Redesigning a minibinder against an Arthrobacter N-acetyltransferase

The target is an N-acetyltransferase from Arthrobacter.

Target sequence: MDAGQNGGAGAEAPLRVMNVPERRRYELVEEGAGTIGFTDYRLRPSSNQILLLHTEVNRAYSGRGLGAQLARFALDDAGASGLRIVPLCPYIATYLRTHHEWDHLIDKPATSARPEADPS

Starting minibinder: QTLQEKELKKAFKEGKKAAKTKKSKKRLVRKIKKFVDKAKTERVKEIAKFYLPKLAKETDDEELVKEILKIFAEQ

Computed backbone of the complex, before any changes:
Amino acid sequence: MDAGQNGGAGAEAPLRVMNVPERRRYELVEEGAGTIGFTDYRLRPSSNQILLLHTEVNRAYSGRGLGAQLARFALDDAGASGLRIVPLCPYIATYLRTHHEWDHLIDKPATSARPEADPS
Amino acid sequence: QTLQEKELKKAFKEGKKAAKTKKSKKRLVRKIKKFVDKAKTERVKEIAKFYLPKLAKETDDEELVKEILKIFAEQ
């Protein structure tokens, strides 16, 4: 369990993120309120990829770091599942520019190979 | 500008309603790409990037997904 993001927050209803394969998205769920955010995805078995397509968090919950919580969970789950990650979602693409934990898992959408300066 | 945005939104709404085959869905993606290529503002591109992932999620056509990915790679 990753409990490190609760510092500084007030007493609020429990939130968790989970994979919902039936709807092909990760969902941020508040106990009692239901789904308050999600990240849509598409699996590509032929290339062993997950495309992270679109992220939304209910506007009433803005400013609480929930988009980052969703992104981290989705990225961690993809890695644990052995998948390559294609971040089409603007929020997650931006998140990854400053968080490098998953760099080794990231595929570009359809560009040529990276320059040799940083081989992988 | 505002006209491009209105035309793109109309093209997507009409195209998604009408696009029942793999071929017609490819035509829709290519039409959206033309809006991206001719965009005079970033808002037109943002609208296209909102629509294209919806098509990628809903299709079972891997070639369509490849075309969508190429559009994102070119941006």

All structures and outcomes here were computed by structure prediction rather than measured.

1. The first step was Asp60Asn, at a binder loop residue that only grazed the target's Arg42. The calculation strongly disfavored it, and the variant could not be placed on the target with confidence. So faint a contact does not explain the result, though the lost negative charge may have mattered beside an arginine.

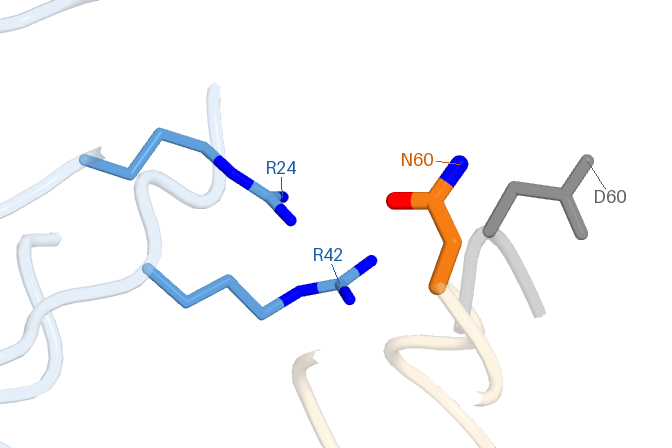
Asp60Asn laid onto the earlier pose near the target's Arg24 and Arg42, with the old side chain gray, the new one orange and target residues blue. Here and below, any dashes link polar atoms that lie close in one sampled model; the description keeps to bonds found in a majority of the models.

2. Thr59Gly changed the neighboring loop residue, whose backbone hydrogen-bonded to the target's Arg42. Computed binding fell sharply, and no reliable pose emerged. Glycine can make the same backbone bond, so threonine may have helped by holding the loop in a suitable shape.

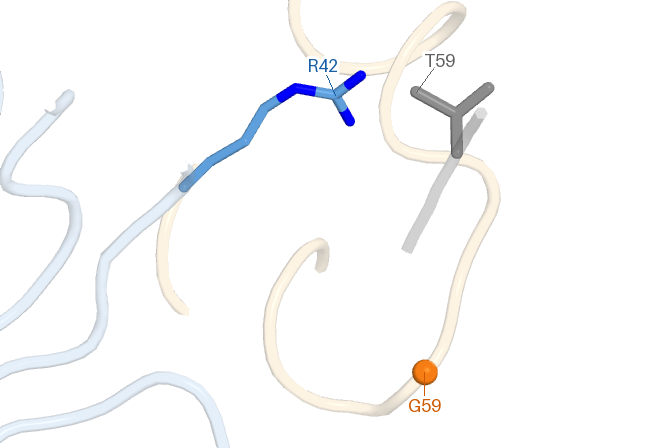
Thr59Gly laid onto the earlier pose, with the target's Arg42.

3. Leu69Val shortened a side chain in the binder's fourth helix that packed against the target's Arg44, Leu51, Leu88 and Pro109. It was predicted to be highly deleterious. Valine kept only the Pro109 contact, which suggests that this largely nonpolar patch needed leucine's reach.

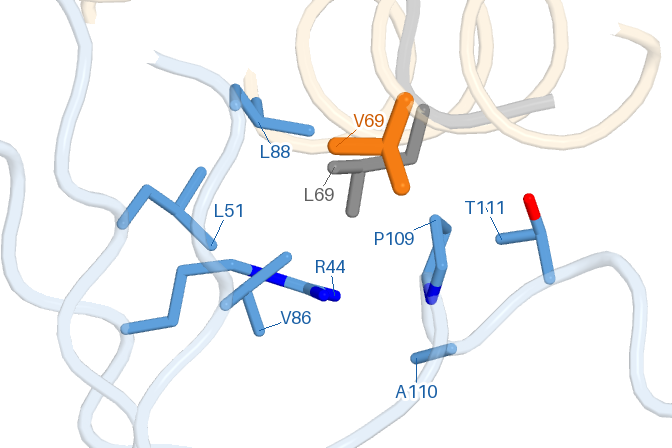
Leu69Val with the target's Arg44, Leu51, Leu88 and Pro109 among the surrounding residues.

4. Lys70Pro replaced the next residue along that helix, which brushed the target's Ala110. Computed binding dropped steeply. Proline brushed Ala110 too, so the contacts offer no explanation. It lacks the backbone NH that a helix relies on, and may have strained this one.

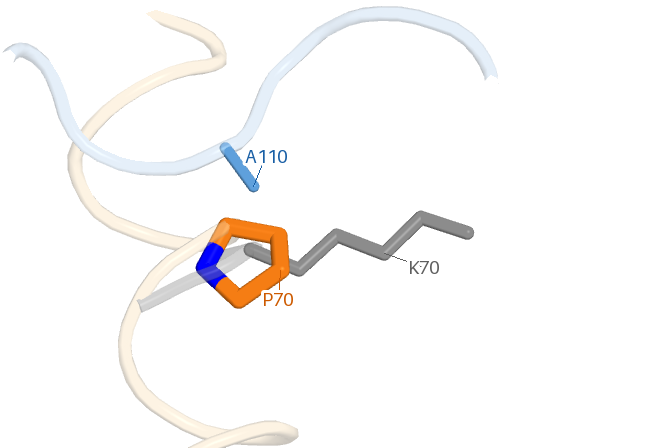
Lys70Pro beside the target's Ala110.

5. Glu62Arg reversed a charge near the start of the fourth helix, where the glutamate formed salt bridges with the target's Arg42 and Arg44. The change was heavily disfavored by the calculation, which found no convincing pose. It probably exchanged attraction to those arginines for repulsion.

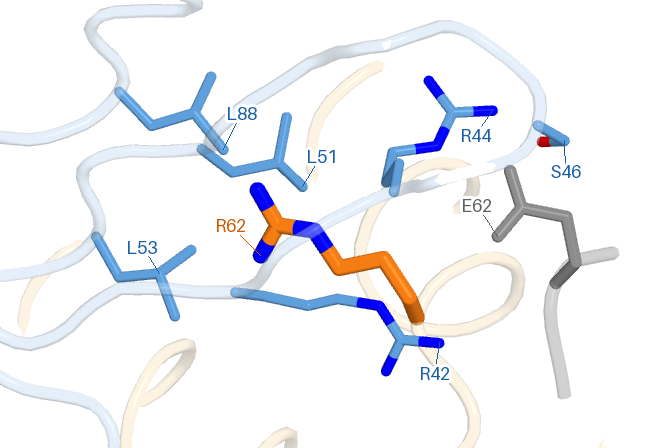
Glu62Arg laid onto the earlier pose, with target residues including Arg42, Arg44 and Ser46.

6. Ala73Gly removed a methyl group near the binder's C-terminus that rested on the target's Ala110. Computed binding went down. Glycine made only glancing contact with the target's Pro109 and Ala110, and both the lost packing and its poor helix-forming tendency could have contributed.

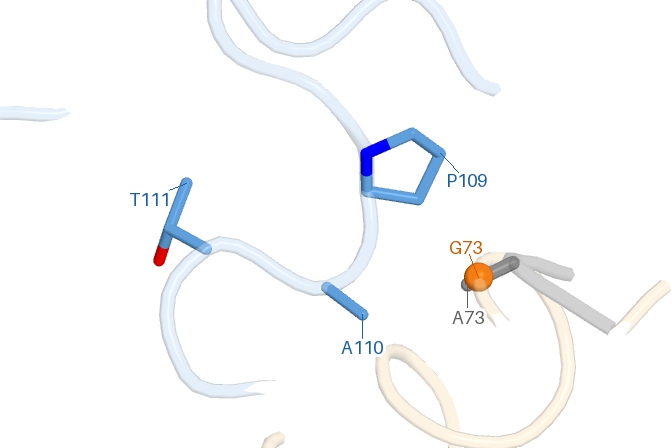
Ala73Gly with the target's Pro109, Ala110 and Thr111.

7. Val65Asp put an acid in the fourth helix, where valine had packed against the target's Arg42. It was predicted to be deleterious. Asp65 formed salt bridges with the target's Arg42 and Arg44 and packed on Arg44, while the binder's Asp60 gained a bridge to Arg42 and its Glu62 a hydrogen bond to the target's Ser46. However, Glu62 lost its own bridge to Arg42, and the binder's Leu69 came away from the target's Arg44 and Leu51. The new pairings apparently did not repay the ones they displaced.

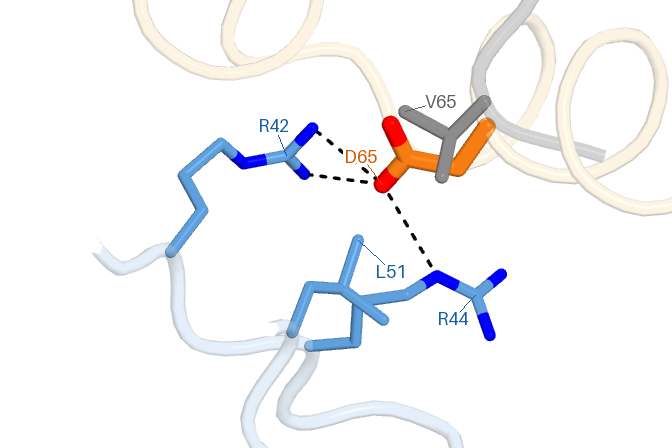
Val65Asp with the target's Arg42, Arg44 and Leu51.

8. Val65Leu swapped the same valine, with its contact to the target's Arg42, for a larger nonpolar residue. The calculation disfavored it. Leucine packed on the target's Arg44 and Leu51 instead, while the binder's Glu62 again lost Arg42 and its Leu69 again lost Arg44. Since such different replacements disturbed the same neighbors, valine's merit was probably that it fitted without competing with them.

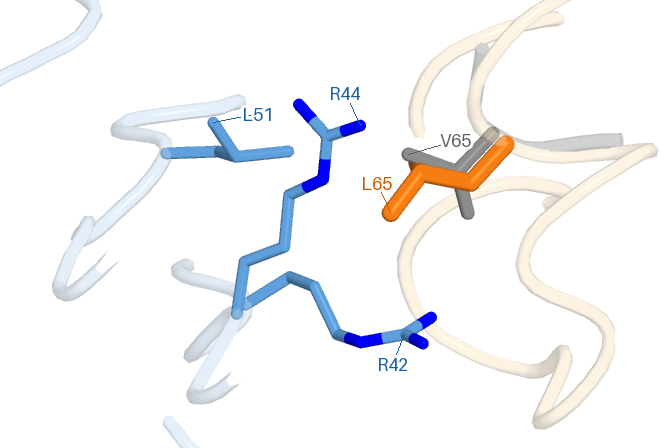
Val65Leu with the target's Arg42, Arg44 and Leu51.

9. Phe72His altered a ring late in the fourth helix that lay against the target's Leu88 and Pro109. Computed binding went up, and this design became the running best. Histidine kept only Leu88, but contacts appeared along the binder's third helix: Pro53 packed on the target's Leu88, Lys54 packed on the target's His54, and Glu58 formed a salt bridge with the target's Arg24. The smaller, more polar ring may have let the binder settle a little differently.

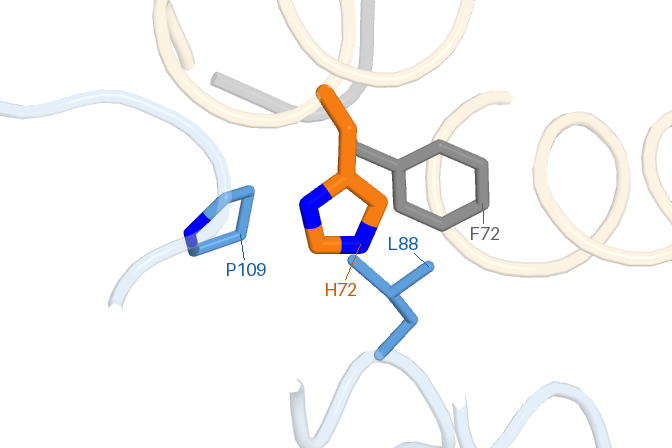
Phe72His with the target's Leu88 and Pro109.

10. With His72 carried forward, Pro53Trp changed a third-helix residue that packed on the target's Leu53 and Leu88. It was predicted to be severely deleterious, and the model gave no dependable placement. Tryptophan was probably too bulky for a position so close to the target's surface.

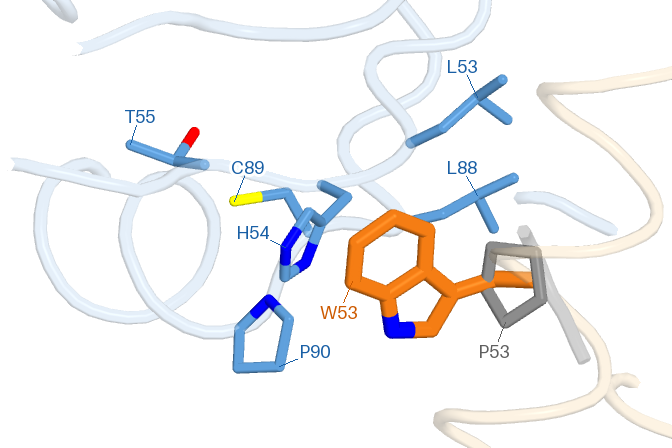
Pro53Trp laid onto the earlier pose, with target residues including Leu53, His54 and Leu88.

11. Ala73Pro returned to the binder's C-terminal alanine, which in the running best touched the target's Pro109. Computed binding went down by a wide margin. The pose shifted, and proline held no consistent contact with the target. Together with the glycine result, this suggests that the position needed a residue comfortable in a helix.

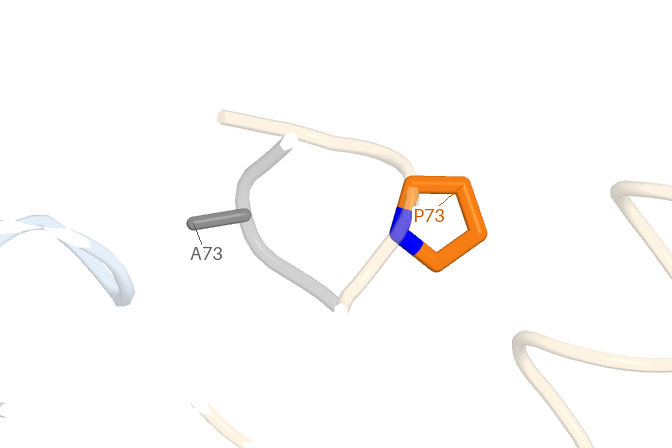
Ala73Pro, with the old binder laid onto the new pose and no target residue near enough to draw.

12. Glu62Asp kept the charge that paired with the target's Arg42 and Arg44, on a side chain one carbon shorter. The calculation strongly disfavored it. Aspartate retained Arg44 and hydrogen-bonded to the target's Ser46 but lost Arg42, and the binder's Glu58 lost its bridge to the target's Arg24. Charge alone was evidently not enough, and glutamate's length probably let it span the arginines.

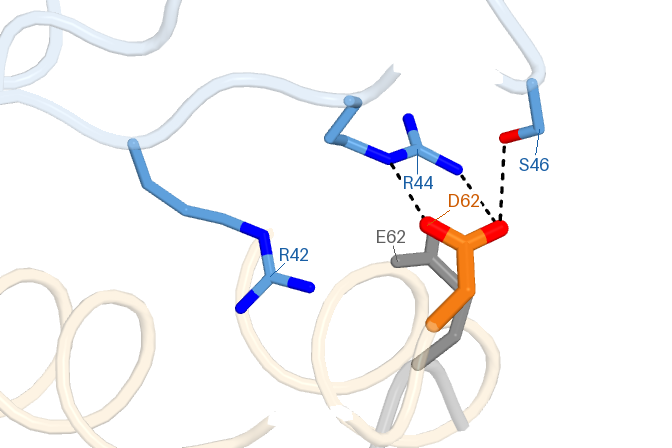
Glu62Asp with the target's Arg42, Arg44 and Ser46.

13. Glu62Lys placed a positive charge at that same site, in place of the salt bridges to the target's Arg42 and Arg44. Computed binding fell a long way, leaving no trustworthy pose. As with arginine, repulsion from this basic patch was the likely cause.

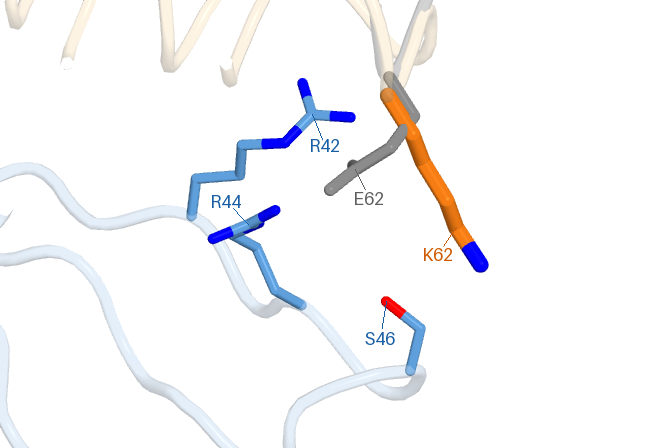
Glu62Lys laid onto the earlier pose, with the target's Arg42, Arg44 and Ser46.

14. Thr59Glu put an acid at the binder loop position whose backbone bonded to the target's Arg42. It was predicted to be highly deleterious, and the complex could not be modelled confidently. A nearby arginine did not make an acid welcome. Glycine and glutamate both lack threonine's branched, hydroxyl-bearing side chain, which may have supported the loop.

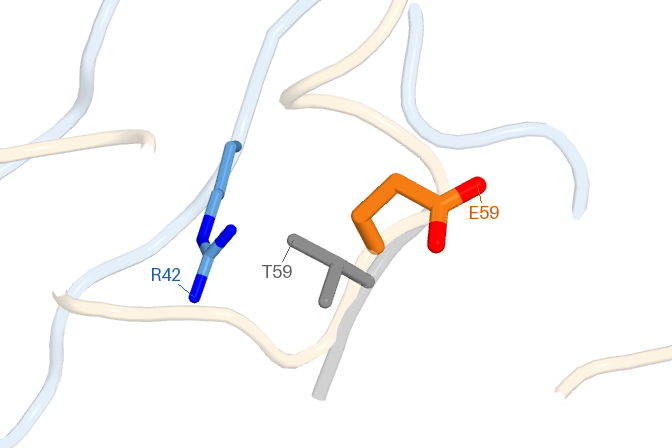
Thr59Glu with the target's Arg42.

15. Phe50Met replaced a third-helix ring that packed on the target's His54 and Pro90. The change was heavily disfavored by the calculation. Methionine made no lasting contact with the target, so a flexible nonpolar chain seemed a poor substitute for a flat ring against these cyclic side chains.

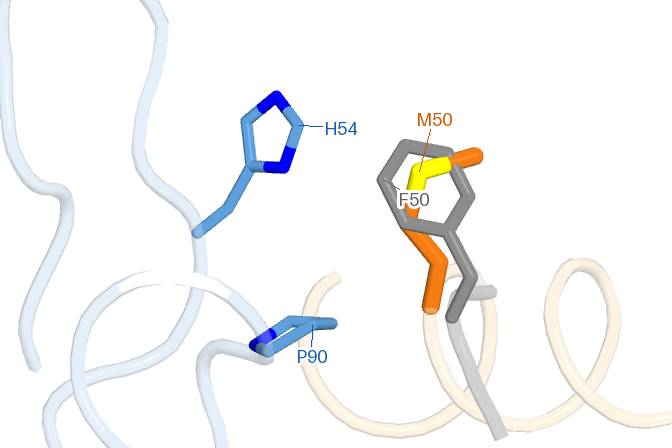
Phe50Met with the target's His54 and Pro90.

16. Pro53Asn put a small polar residue where the binder's proline packed on the target's Leu53 and Leu88. Computed binding rose sharply, and this design, which still carried His72, became the running best. Asparagine gave up Leu88 but kept packing on the target's Leu53 and hydrogen-bonded to its backbone. The binder's Lys57 added a bond to the backbone of the target's Arg24, and His72 now touched the target's Pro109, although the Lys54 and Glu58 contacts from step 9 disappeared. The likely gain was a compact side chain able to bond with the edge of a target strand, perhaps helped by removing proline from a helix.

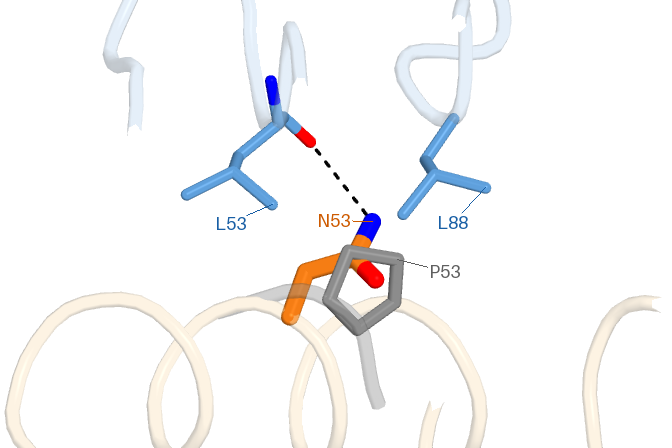
Pro53Asn with the target's Leu53 and Leu88.

17. Asn53His exchanged that asparagine, which packed on the target's Leu53 and bonded to its backbone, for a ring. It was predicted to be deleterious. Histidine kept those interactions and added packing on the target's Leu88, so the contacts do not account for the loss. A bulkier group may simply have fitted less well, as tryptophan had suggested.

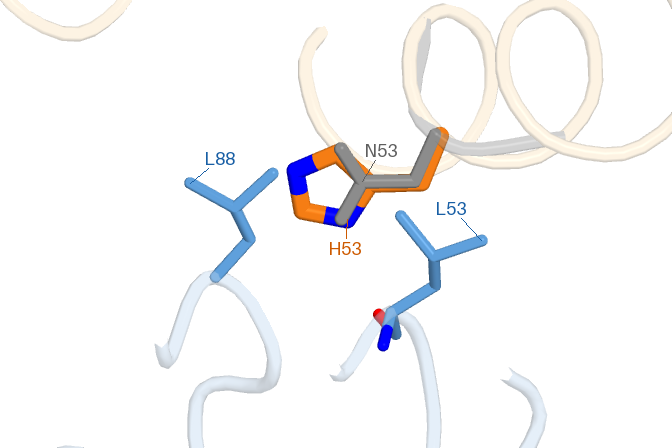
Asn53His with the target's Leu53 and Leu88.

18. Lys57Asn shortened a well-connected residue of the third helix. The lysine hydrogen-bonded to the backbones of the target's Arg23 and Arg24, formed a salt bridge with Asp40, packed on Arg24, Asp40 and Leu53, and bonded to Arg24 through its own backbone. Computed binding went down. Asparagine still hydrogen-bonded to Arg24 and packed on Leu53, and the binder's Asn53 gained a bond to the backbone of the target's Leu88. The links to Arg23 and Asp40 were gone, presumably because they needed lysine's length and charge.

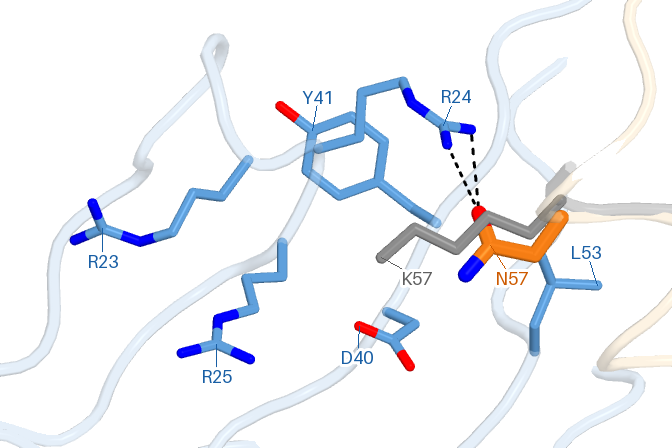
Lys57Asn with target residues including Arg23, Arg24, Asp40 and Leu53.

19. Glu62Tyr offered a neutral aromatic residue in place of the glutamate that bridged the target's Arg42 and Arg44. The calculation disfavored it. Tyrosine found no stable contact with the target. The penalty was milder than for the other changes here, even aspartate, but the binder now carried Asn53, so the sizes are not directly comparable.

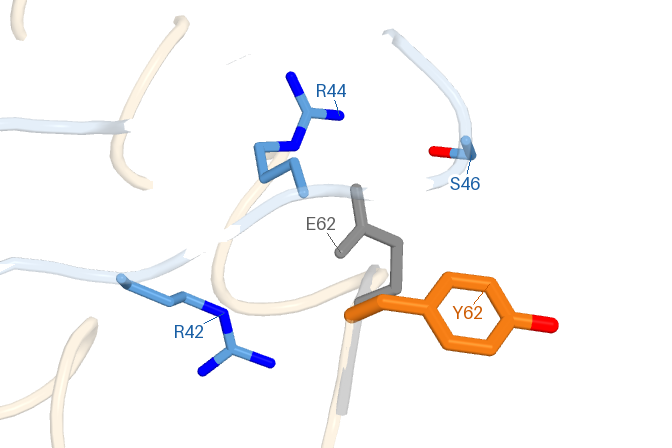
Glu62Tyr with the target's Arg42, Arg44 and Ser46.

The best design overall came from step 16 and carried Pro53Asn/Phe72His. Its interface was modelled with confidence, and its predicted binding was far better than that of the start.

Final minibinder: QTLQEKELKKAFKEGKKAAKTKKSKKRLVRKIKKFVDKAKTERVKEIAKFYLNKLAKETDDEELVKEILKIHAEQ

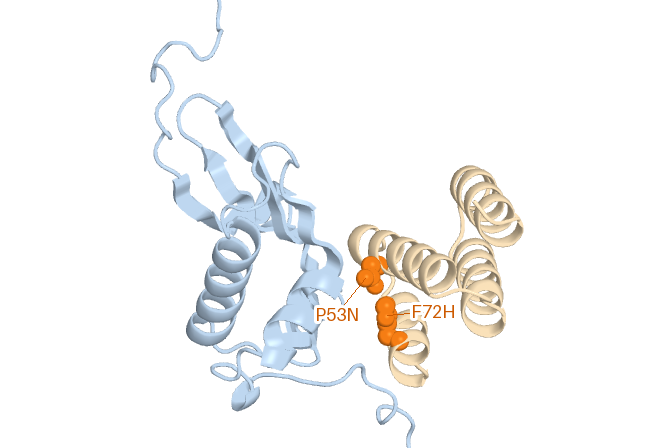
The whole final complex, with the target pale blue, the binder pale orange and the side chains that differ from the start as orange spheres.

For this target, the predictions favor an interface carried by the binder's third and fourth helices and the loop between them. On the third helix, they favor an aromatic ring at position 50 against the target's His54, a compact asparagine at 53 bonding to the backbone of the target's Leu53, and a long, positive lysine at 57 reaching the target's Asp40 and the backbones of Arg23 and Arg24. The target's Arg42 takes backbone hydrogen bonds from the binder's Ala56 and Thr59, and the loop did best with Thr59 and Asp60 intact.

On the fourth helix, the predictions favor glutamate at 62 to span the target's Arg42 and Arg44, a small valine at 65, and a full-length leucine at 69 against the target's Leu51, Leu88 and Pro109. Histidine is preferred to phenylalanine at 72, and alanine suits 73. The predictions argue against a positive charge or a shorter acid at 62, bulky rings at 53, proline at 70 or 73, glycine at 59 or 73, and new contacts that come at a neighbor's expense.